# Mutational analysis of a minibinder designed against acylphosphatase

Target, acylphosphatase: MGRTVRIIVRGRVQGVGYRAWTEREALARGLQGWVRNRLDGSVEALISGDERQVEDMLRACRHGPRLAAVDDVTVQESAEPAGDAFRTAPTI

Starting minibinder, 63 residues: MSEEKIREKRKEMEDFLDDFLEYAFLKRMVGKEKGVSPEKVEKEIEEEFKEFLSDIERIIKSQ

Predicted complex (target, then binder):
């Protein structure tokens, strides 16, 4: 059962290794999508795959890597195609 | 400590540094676009880098 979400992560989340951490954790869970910095200081990700793994990934994103201080994770269901890999995307 | 653990810690530190450097680049780009003086932007980056290093030291000492 597949699920796709788009999230916005806010807090002290840029400059703390969040994107590399996200890529590793998503790949370890067999998830597809992308992660990127936004110019407003947030981190955005599209996360797609097995529903239980997506849910587990979302719980992990609320903590992030050790240097991160996550204040909020906004989650929206998405129909965006995620592709067949997980990658870091260009900043926008 | 095993070689695998050392390699994982090195990778983590490299990821922190790479991400901070890109963050600094983004601050410079946004500051220029918004007309913030380069001197002010660099001072802010320097202060944040000192805090970043302090956080890294704290992580190392907790291990």
């Amino acid at each position: 059962m597949g699920r796709t979400v788009r999230i916005i992560v806010r807090g002290r989340v840029q400059g703390v290794g969040y994107r590399a951490w996200t890529e590793r954790e998503a790949l370890a869970r067999g998830l597809q999508g992308w992660v990127r910095n936004r110019l407003d200081g947030s981190v955005e990700a599209l996360i797609s795959g097995d529903e239980r793994q997506v849910e587990d990934m979302l719980r992990a994103c609320r903590h992030g890597p050790r240097l991160a201080a996550v204040d909020d994770v906004t989650v929206q269901e998405s129909a965006e195609p995620a592709g067949d890999a997980f990658r870091t995307a260009p900043t926008i | 400590m095993s070689e695998e653990k050392i390699r994982e810690k090195r990778k983590e530190m490299e990821d922190f540094l790479d991400d901070f450097l890109e963050y600094a680049f983004l601050k410079r780009m946004v500051g220029k676009e918004k007309g913030v003086s380069p001197e002010k932007v660099e001072k802010e980056i320097e202060e944040e880098f000192k805090e970043f290093l302090s956080d890294i030291e704290r992580i190392i000492k907790s291990q």

The site centres on the target loop Gln14–Gly17, flanked by Arg12 on a strand and by a helix carrying Tyr18, Arg19, Ala20 and Arg24. It extends to target Asn37, Leu39 and Thr91 and to a loop bearing Arg66 and Leu67. In the starting design, binder helix 1 lies across the central loop, while helix 2 meets target Arg12, Arg66 and Leu67.

All structures and effects are computed rather than measured, each effect coming from a comparison of predicted interfaces. Every mutant is compared with the parent sequence, meaning the best design up to that point. Mutations always refer to the binder.

## 1. Asp15Glu and Phe16Leu

Together, Asp15Glu and Phe16Leu are predicted to be neutral, and the parent sequence is unchanged. On helix 1, Glu15 reproduces the aspartate's contact with target Ala20 and its salt bridge to Arg24. Phe16 rests against target Val16 and Leu67, whereas the smaller leucine only grazes these and Gly17. Helix 2 contacts also shift, with Glu48 replacing Asp55 as the partner of target Arg12.

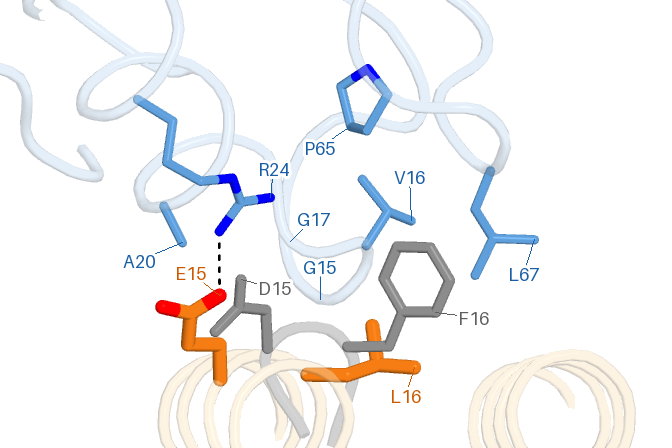
Phe16Leu and Asp15Glu near target Val16, Ala20, Arg24 and Leu67, with old side chains gray, new ones orange and target residues blue. Here and below, any dashes link polar atoms that lie close in one sampled model; a bond that most other predictions lack is treated as absent in the text.

## 2. Glu48Met

Glu48Met is predicted to be beneficial and is carried forward. The glutamate, on helix 2, has no persistent target contact, while methionine lies against target Arg12 and Val16. A flexible nonpolar side chain plausibly suits the valine and the aliphatic stem of the arginine. Elsewhere, binder Asp55 switches its salt bridge from target Arg12 to Arg66, binder Arg58 meets Arg66, and binder Ile59 loses contact with that loop.

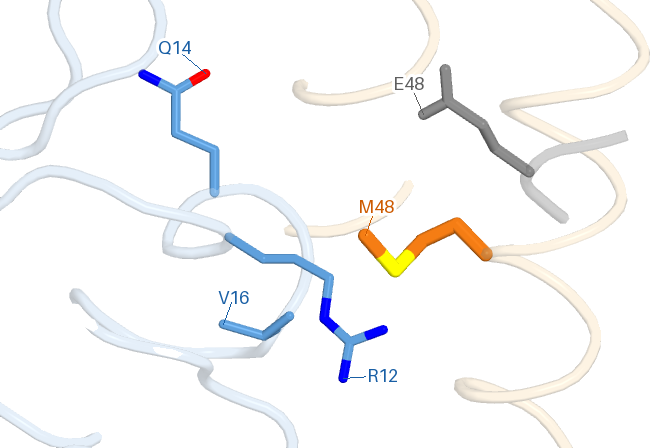
Glu48Met beside target Arg12, Gln14 and Val16.

## 3. Phe16Lys

The prediction for Phe16Lys is strongly deleterious, so phenylalanine stays. The mutant cannot be placed reliably on the target, leaving no new contacts to interpret. A likely cause is the cost of putting a charged amine where the ring meets nonpolar target Val16 and Leu67.

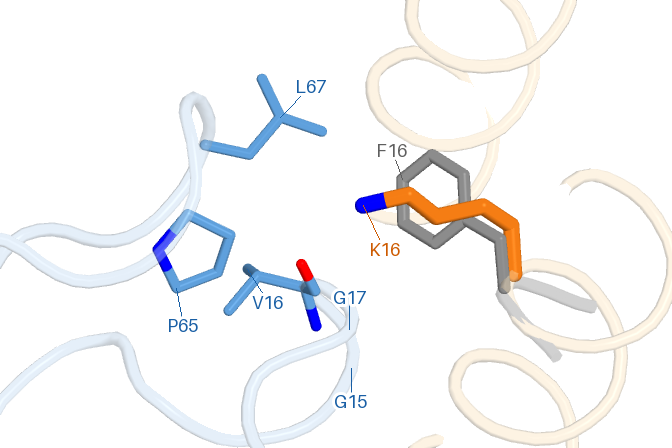
Phe16Lys overlaid on the pose of the parent sequence, near target Val16 and Leu67.

## 4. Glu51Leu

Glu51Leu, on helix 2, is predicted to be beneficial and joins the parent sequence. The glutamate touches target Leu67, whereas leucine settles against target Arg12. The gain may come from covering the arginine's hydrocarbon stem, from removing a carboxylate next to a nonpolar residue, or from both.

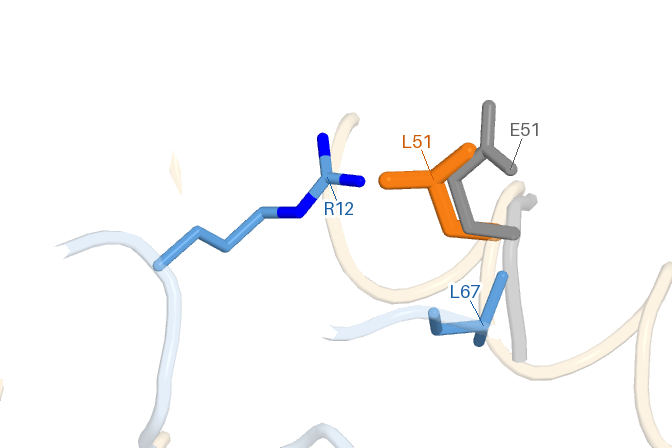
Glu51Leu with target Arg12 and Leu67.

## 5. Met48His

Met48His is predicted to be strongly deleterious and is discarded. In the current parent sequence, Met48 contacts target Arg12 and Gly15. Histidine keeps both contacts and adds a hydrogen bond to the Gly15 backbone, so the contacts do not explain the loss. An extra hydrogen bond does not guarantee a better interface.

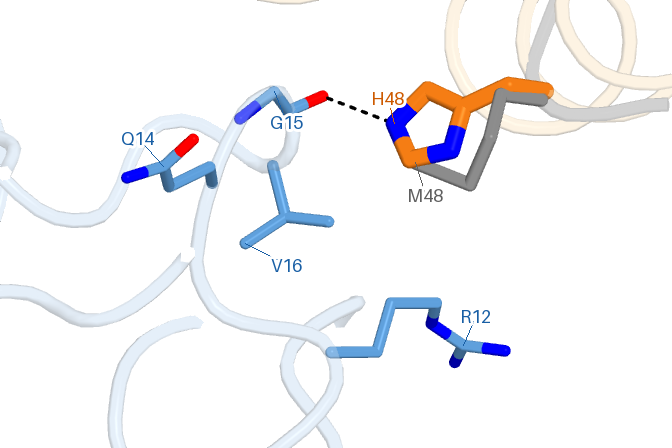
Met48His beside target Arg12 and Gln14–Val16.

## 6. Met48Ile and Arg58Ala

The double mutant Met48Ile and Arg58Ala is predicted to be neutral, and neither mutation is kept. Isoleucine stays against target Arg12 but loses Gly15. Alanine at 58 removes both a contact with target Arg66 and the close approach of like charges, effects that may cancel. Binder Asp19 also gains a hydrogen bond to the backbone of target Tyr18.

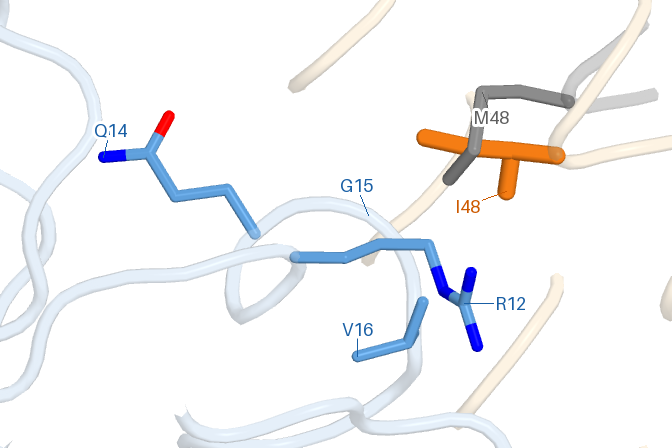
Met48Ile in the double mutant, with target Arg12 and Gln14–Val16.

## 7. Met48Ile

On its own, Met48Ile is also predicted to be neutral, and methionine remains. Here isoleucine touches both target Arg12 and Gly15, as methionine does, and binder Asp15 regains its salt bridge to target Arg24. The branched side chain appears to be an adequate substitute. Comparison with mutant 6 suggests that binder Arg58 contributes little overall.

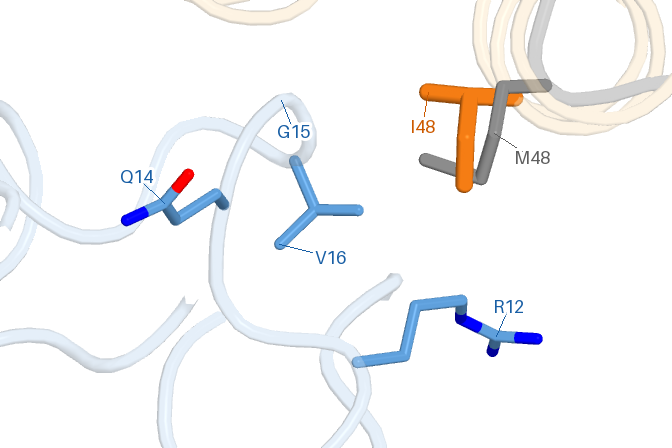
Met48Ile alone, with target Arg12 and Gln14–Val16.

## 8. Phe16Leu

As a single mutation, Phe16Leu is predicted to be beneficial and is adopted. Leucine gives up the ring's packing against target Val16 and Leu67 and only brushes Val16 and Gly17, while binder Met48 loses target Gly15. These sparser contacts do not account for the gain. Mutant 1 differs in carrying Asp15Glu and in lacking Met48 and Leu51, and either difference could explain its neutral result.

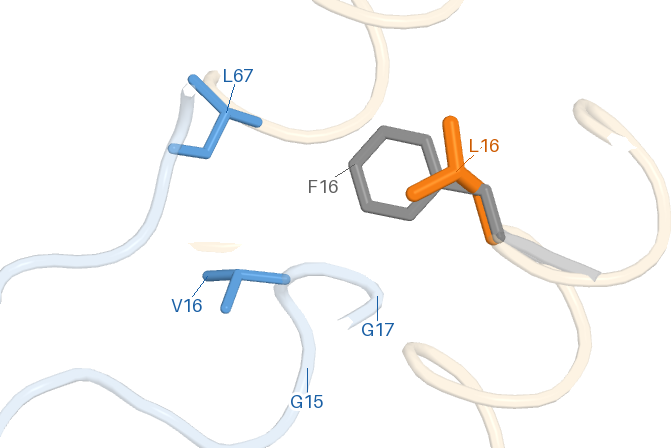
Phe16Leu near target Gly15–Gly17 and Leu67.

## 9. Leu26Ser

A strongly deleterious effect is predicted for Leu26Ser, which is not retained. Leu26, on helix 1, sits against target Thr91. Serine loses this contact and scarcely reaches target Leu39, and a new contact between binder Met29 and Leu39 does not compensate. The small polar side chain probably leaves this part of the site poorly covered.

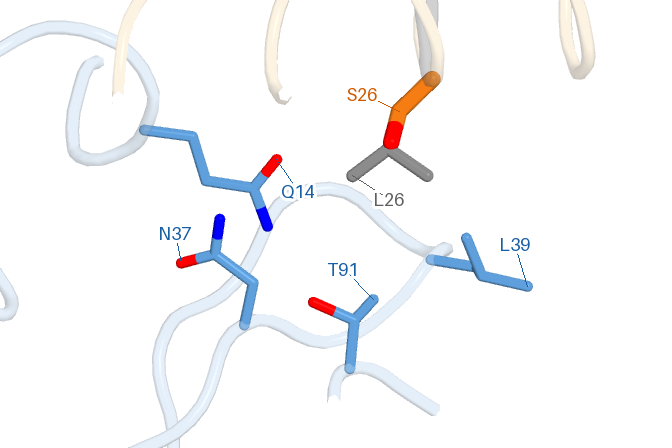
Leu26Ser among target Gln14, Asn37, Leu39 and Thr91.

## 10. Met48Leu and Leu51Ile

Combining Met48Leu with Leu51Ile is predicted to be strongly deleterious, and the parent sequence stands. Position 48 exchanges target Arg12 and Val16 for Gly15, while Ile51 keeps target Arg12 and adds Leu67. Binder Asp55 loses its salt bridge to target Arg66. The lost contacts may underlie the penalty, but neither mutation is tested alone, so it cannot be assigned to one of them.

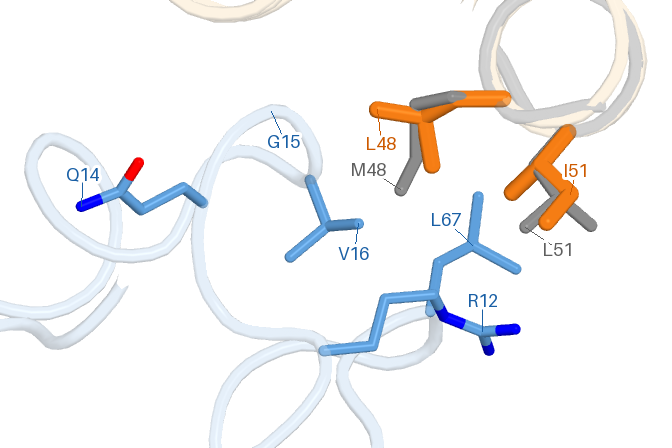
Met48Leu and Leu51Ile with target Arg12, Gly15, Val16 and Leu67.

## 11. Leu26Ile

Leu26Ile is predicted to be neutral, so leucine is kept. Isoleucine leans on target Leu39 instead of Thr91. Taken with the serine mutant, this suggests that position 26 needs enough nonpolar bulk to make firm contact, and that either target residue can serve as its partner.

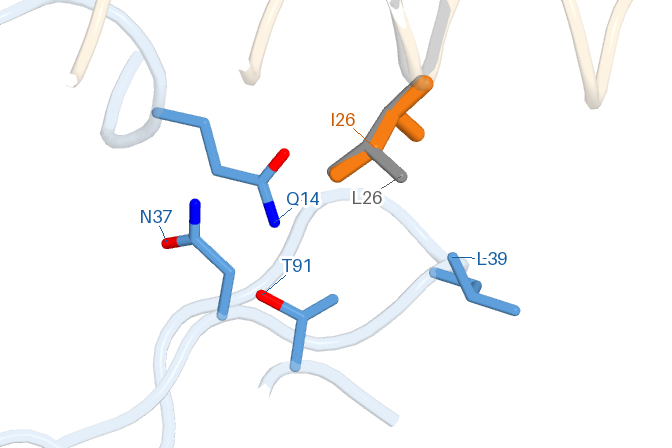
Leu26Ile near target Leu39 and Thr91.

## 12. Leu51Ala

The truncation Leu51Ala is predicted to be deleterious and is dropped. Alanine touches target Leu67 but does not reach Arg12, as is also true of the original glutamate. Both rank below leucine, consistent with a useful contact between position 51 and the arginine, although mutant 10 shows that this contact alone is no safeguard.

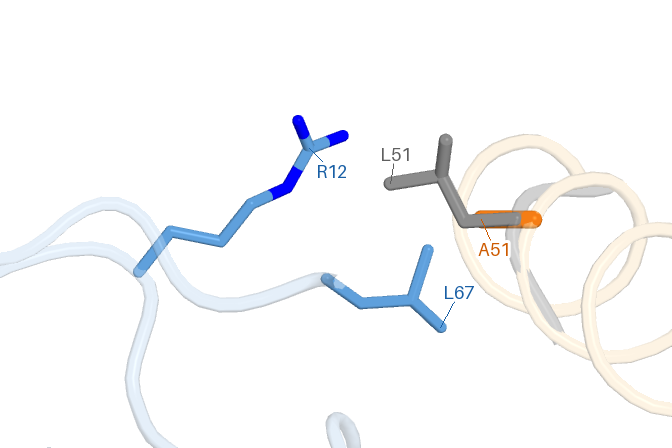
Leu51Ala with target Arg12 and Leu67.

## 13. Leu26Ile and Ser37Asp

Pairing Leu26Ile with Ser37Asp is predicted to be neutral and leaves the parent sequence as it is. Isoleucine again trades target Thr91 for Leu39. Binder position 37 lies in the loop between the helices, where neither serine nor aspartate makes lasting contact with the target, which probably explains why the added charge matters little.

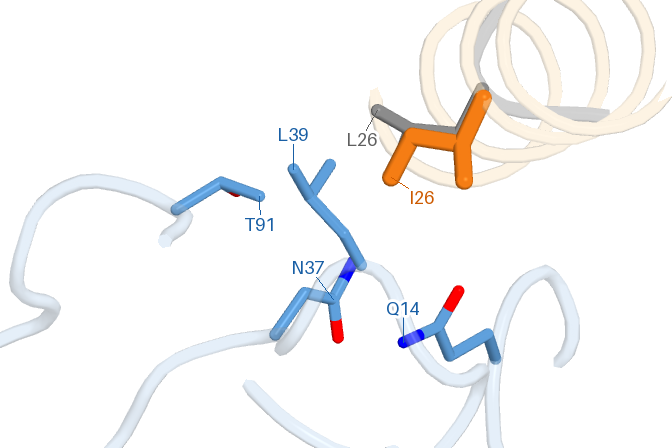
Leu26Ile in the double mutant, near target Asn37, Leu39 and Thr91.

## 14. Tyr23Asn

Tyr23Asn is predicted to be strongly deleterious and is rejected. Tyr23, on helix 1, lies over target Gln14 and Gly15, and with asparagine in its place no dependable binding arrangement emerges. Glycine leaves the backbone exposed to a broad, flat ring, and the short polar amide presumably cannot cover the same surface.

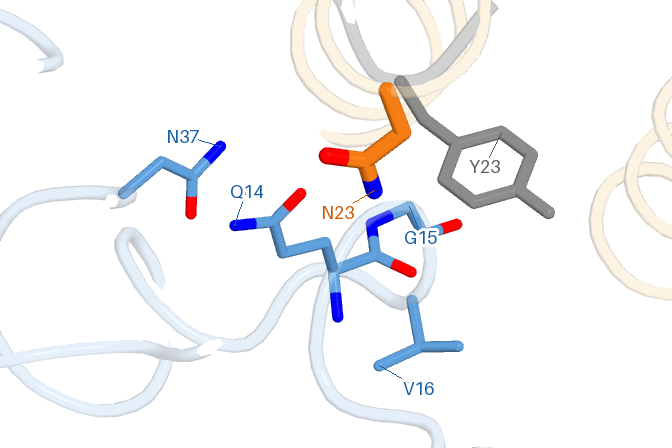
Tyr23Asn overlaid on the pose of the parent sequence, with target Gln14–Val16 and Asn37.

## 15. Asp55Trp

For Asp55Trp the predicted effect is deleterious, and the mutation is not kept. Aspartate forms a salt bridge with target Arg66 and touches Leu67. Tryptophan contacts both but cannot pair with the charge. Binder Arg58 also loses its packing against Arg66, while binder Leu16 closes on target Val16. Added bulk seems a poor exchange for the salt bridge.

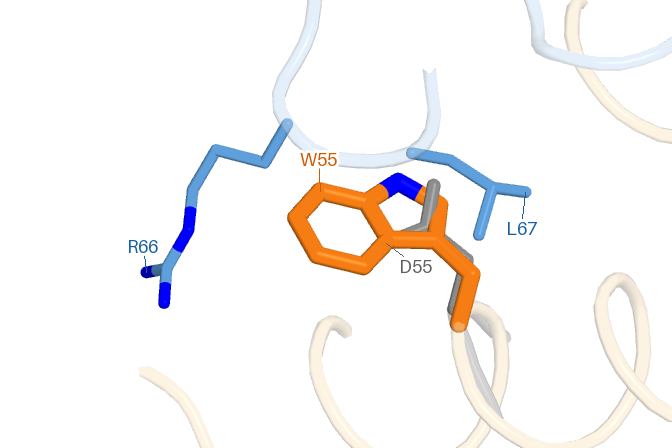
Asp55Trp beside target Arg66 and Leu67.

## 16. Met48Arg and Asp55Glu

Met48Arg with Asp55Glu is predicted to be beneficial, and both enter the parent sequence. Arg48 loses the methionine's contact with target Val16, stays against Arg12 despite their like charges, and hydrogen-bonds to the backbone of target Gln14. Glu55 preserves the salt bridge to target Arg66 and the contact with Leu67, which binder Leu51 now also touches. Arginine's long stem may mimic methionine while its tip reaches the backbone, but the gain can be credited only to the pair.

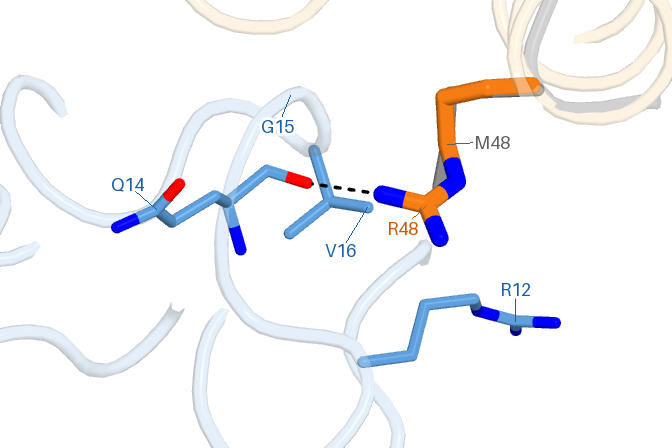
Met48Arg in the double mutant, with target Arg12 and Gln14–Val16.

## 17. Asp19Met

Asp19Met is predicted to be strongly deleterious, so aspartate is retained. From helix 1, Asp19 hydrogen-bonds to the backbone of target Gly15, Val16 and Gly17 and forms a salt bridge with target Arg19. The methionine mutant yields no trustworthy model of the complex. Backbone amides beside an arginine make a natural pocket for an anion, which an uncharged thioether is unlikely to satisfy.

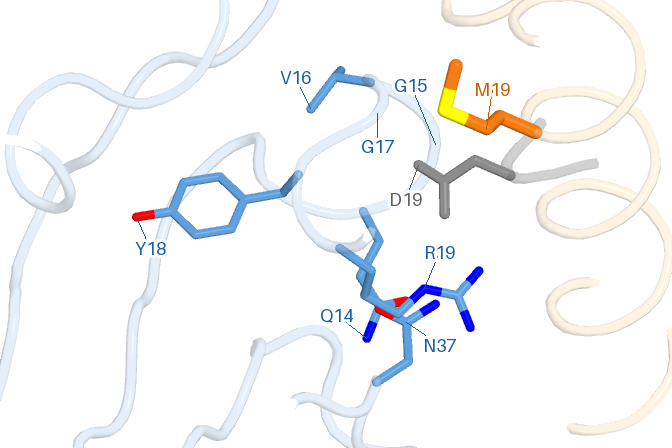
Asp19Met overlaid on the pose of the parent sequence, with target Gln14–Arg19 and Asn37.

## 18. Glu22Asn

Glu22Asn is predicted to be deleterious and is set aside. Glu22, on helix 1, forms a salt bridge with target Arg19 and a hydrogen bond with Thr91. The shorter, uncharged asparagine still touches Arg19 and hydrogen-bonds to target Asn37 instead. The new bond apparently does not repay the loss of the original interactions.

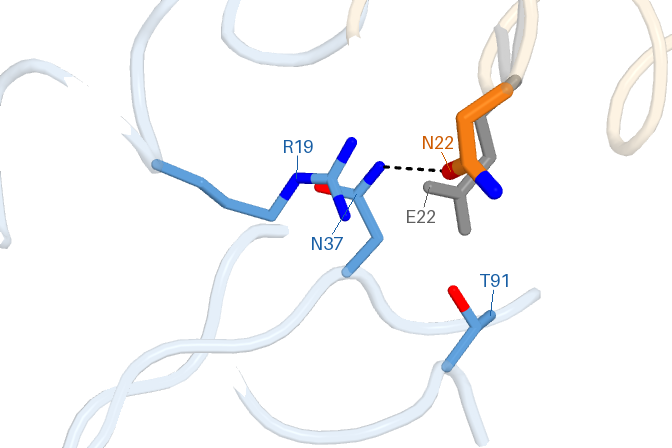
Glu22Asn with target Arg19, Asn37 and Thr91.

## Final design

The best sequence of the series is that of mutant 16: MSEEKIREKRKEMEDLLDDFLEYAFLKRMVGKEKGVSPEKVEKEIEERFKLFLSEIERIIKSQ

It differs from the start by Phe16Leu, Glu48Arg, Glu51Leu and Asp55Glu. Its interface is modelled with confidence and is predicted to be far better than that of the starting design.

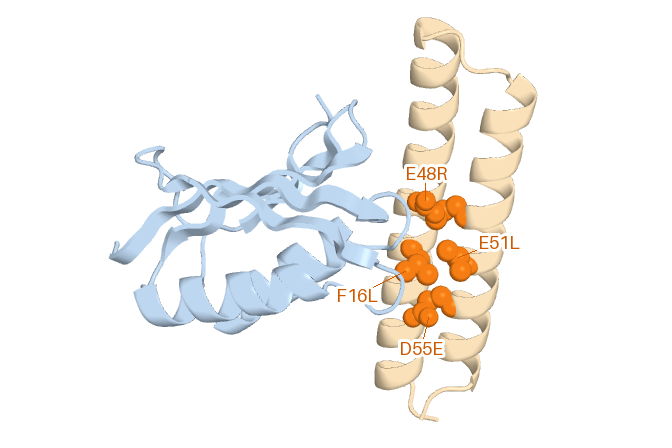
The final complex, with the target pale blue, the binder pale orange and side chains that differ from the start as orange spheres.

## What the predictions favor against this target

On binder helix 1, the predictions favor Asp19 in the pocket formed by target Gly15–Gly17 and Arg19, with a second carboxylate, Glu22, on the same arginine. They also favor Tyr23 over target Gln14 and Gly15, and leucine or isoleucine at 26 against target Thr91 or Leu39. Binder position 16 does best with a nonpolar residue, leucine matching or surpassing phenylalanine depending on context.

On helix 2, the favored side chains lie along target Arg12: leucine at 51, and methionine, isoleucine or arginine at 48, the last tested only alongside Glu55. An acidic residue at 55 complements target Arg66. Binder positions 37 and 58 appear tolerant of the substitutions examined.

The predictions argue against removing the carboxylates at 19, 22 or 55, shrinking the side chains at 23, 26 or 51, and introducing lysine at 16 or histidine at 48. Even conservative mutations need checking near target Arg12, where Leu48 combined with Ile51 is strongly disfavored.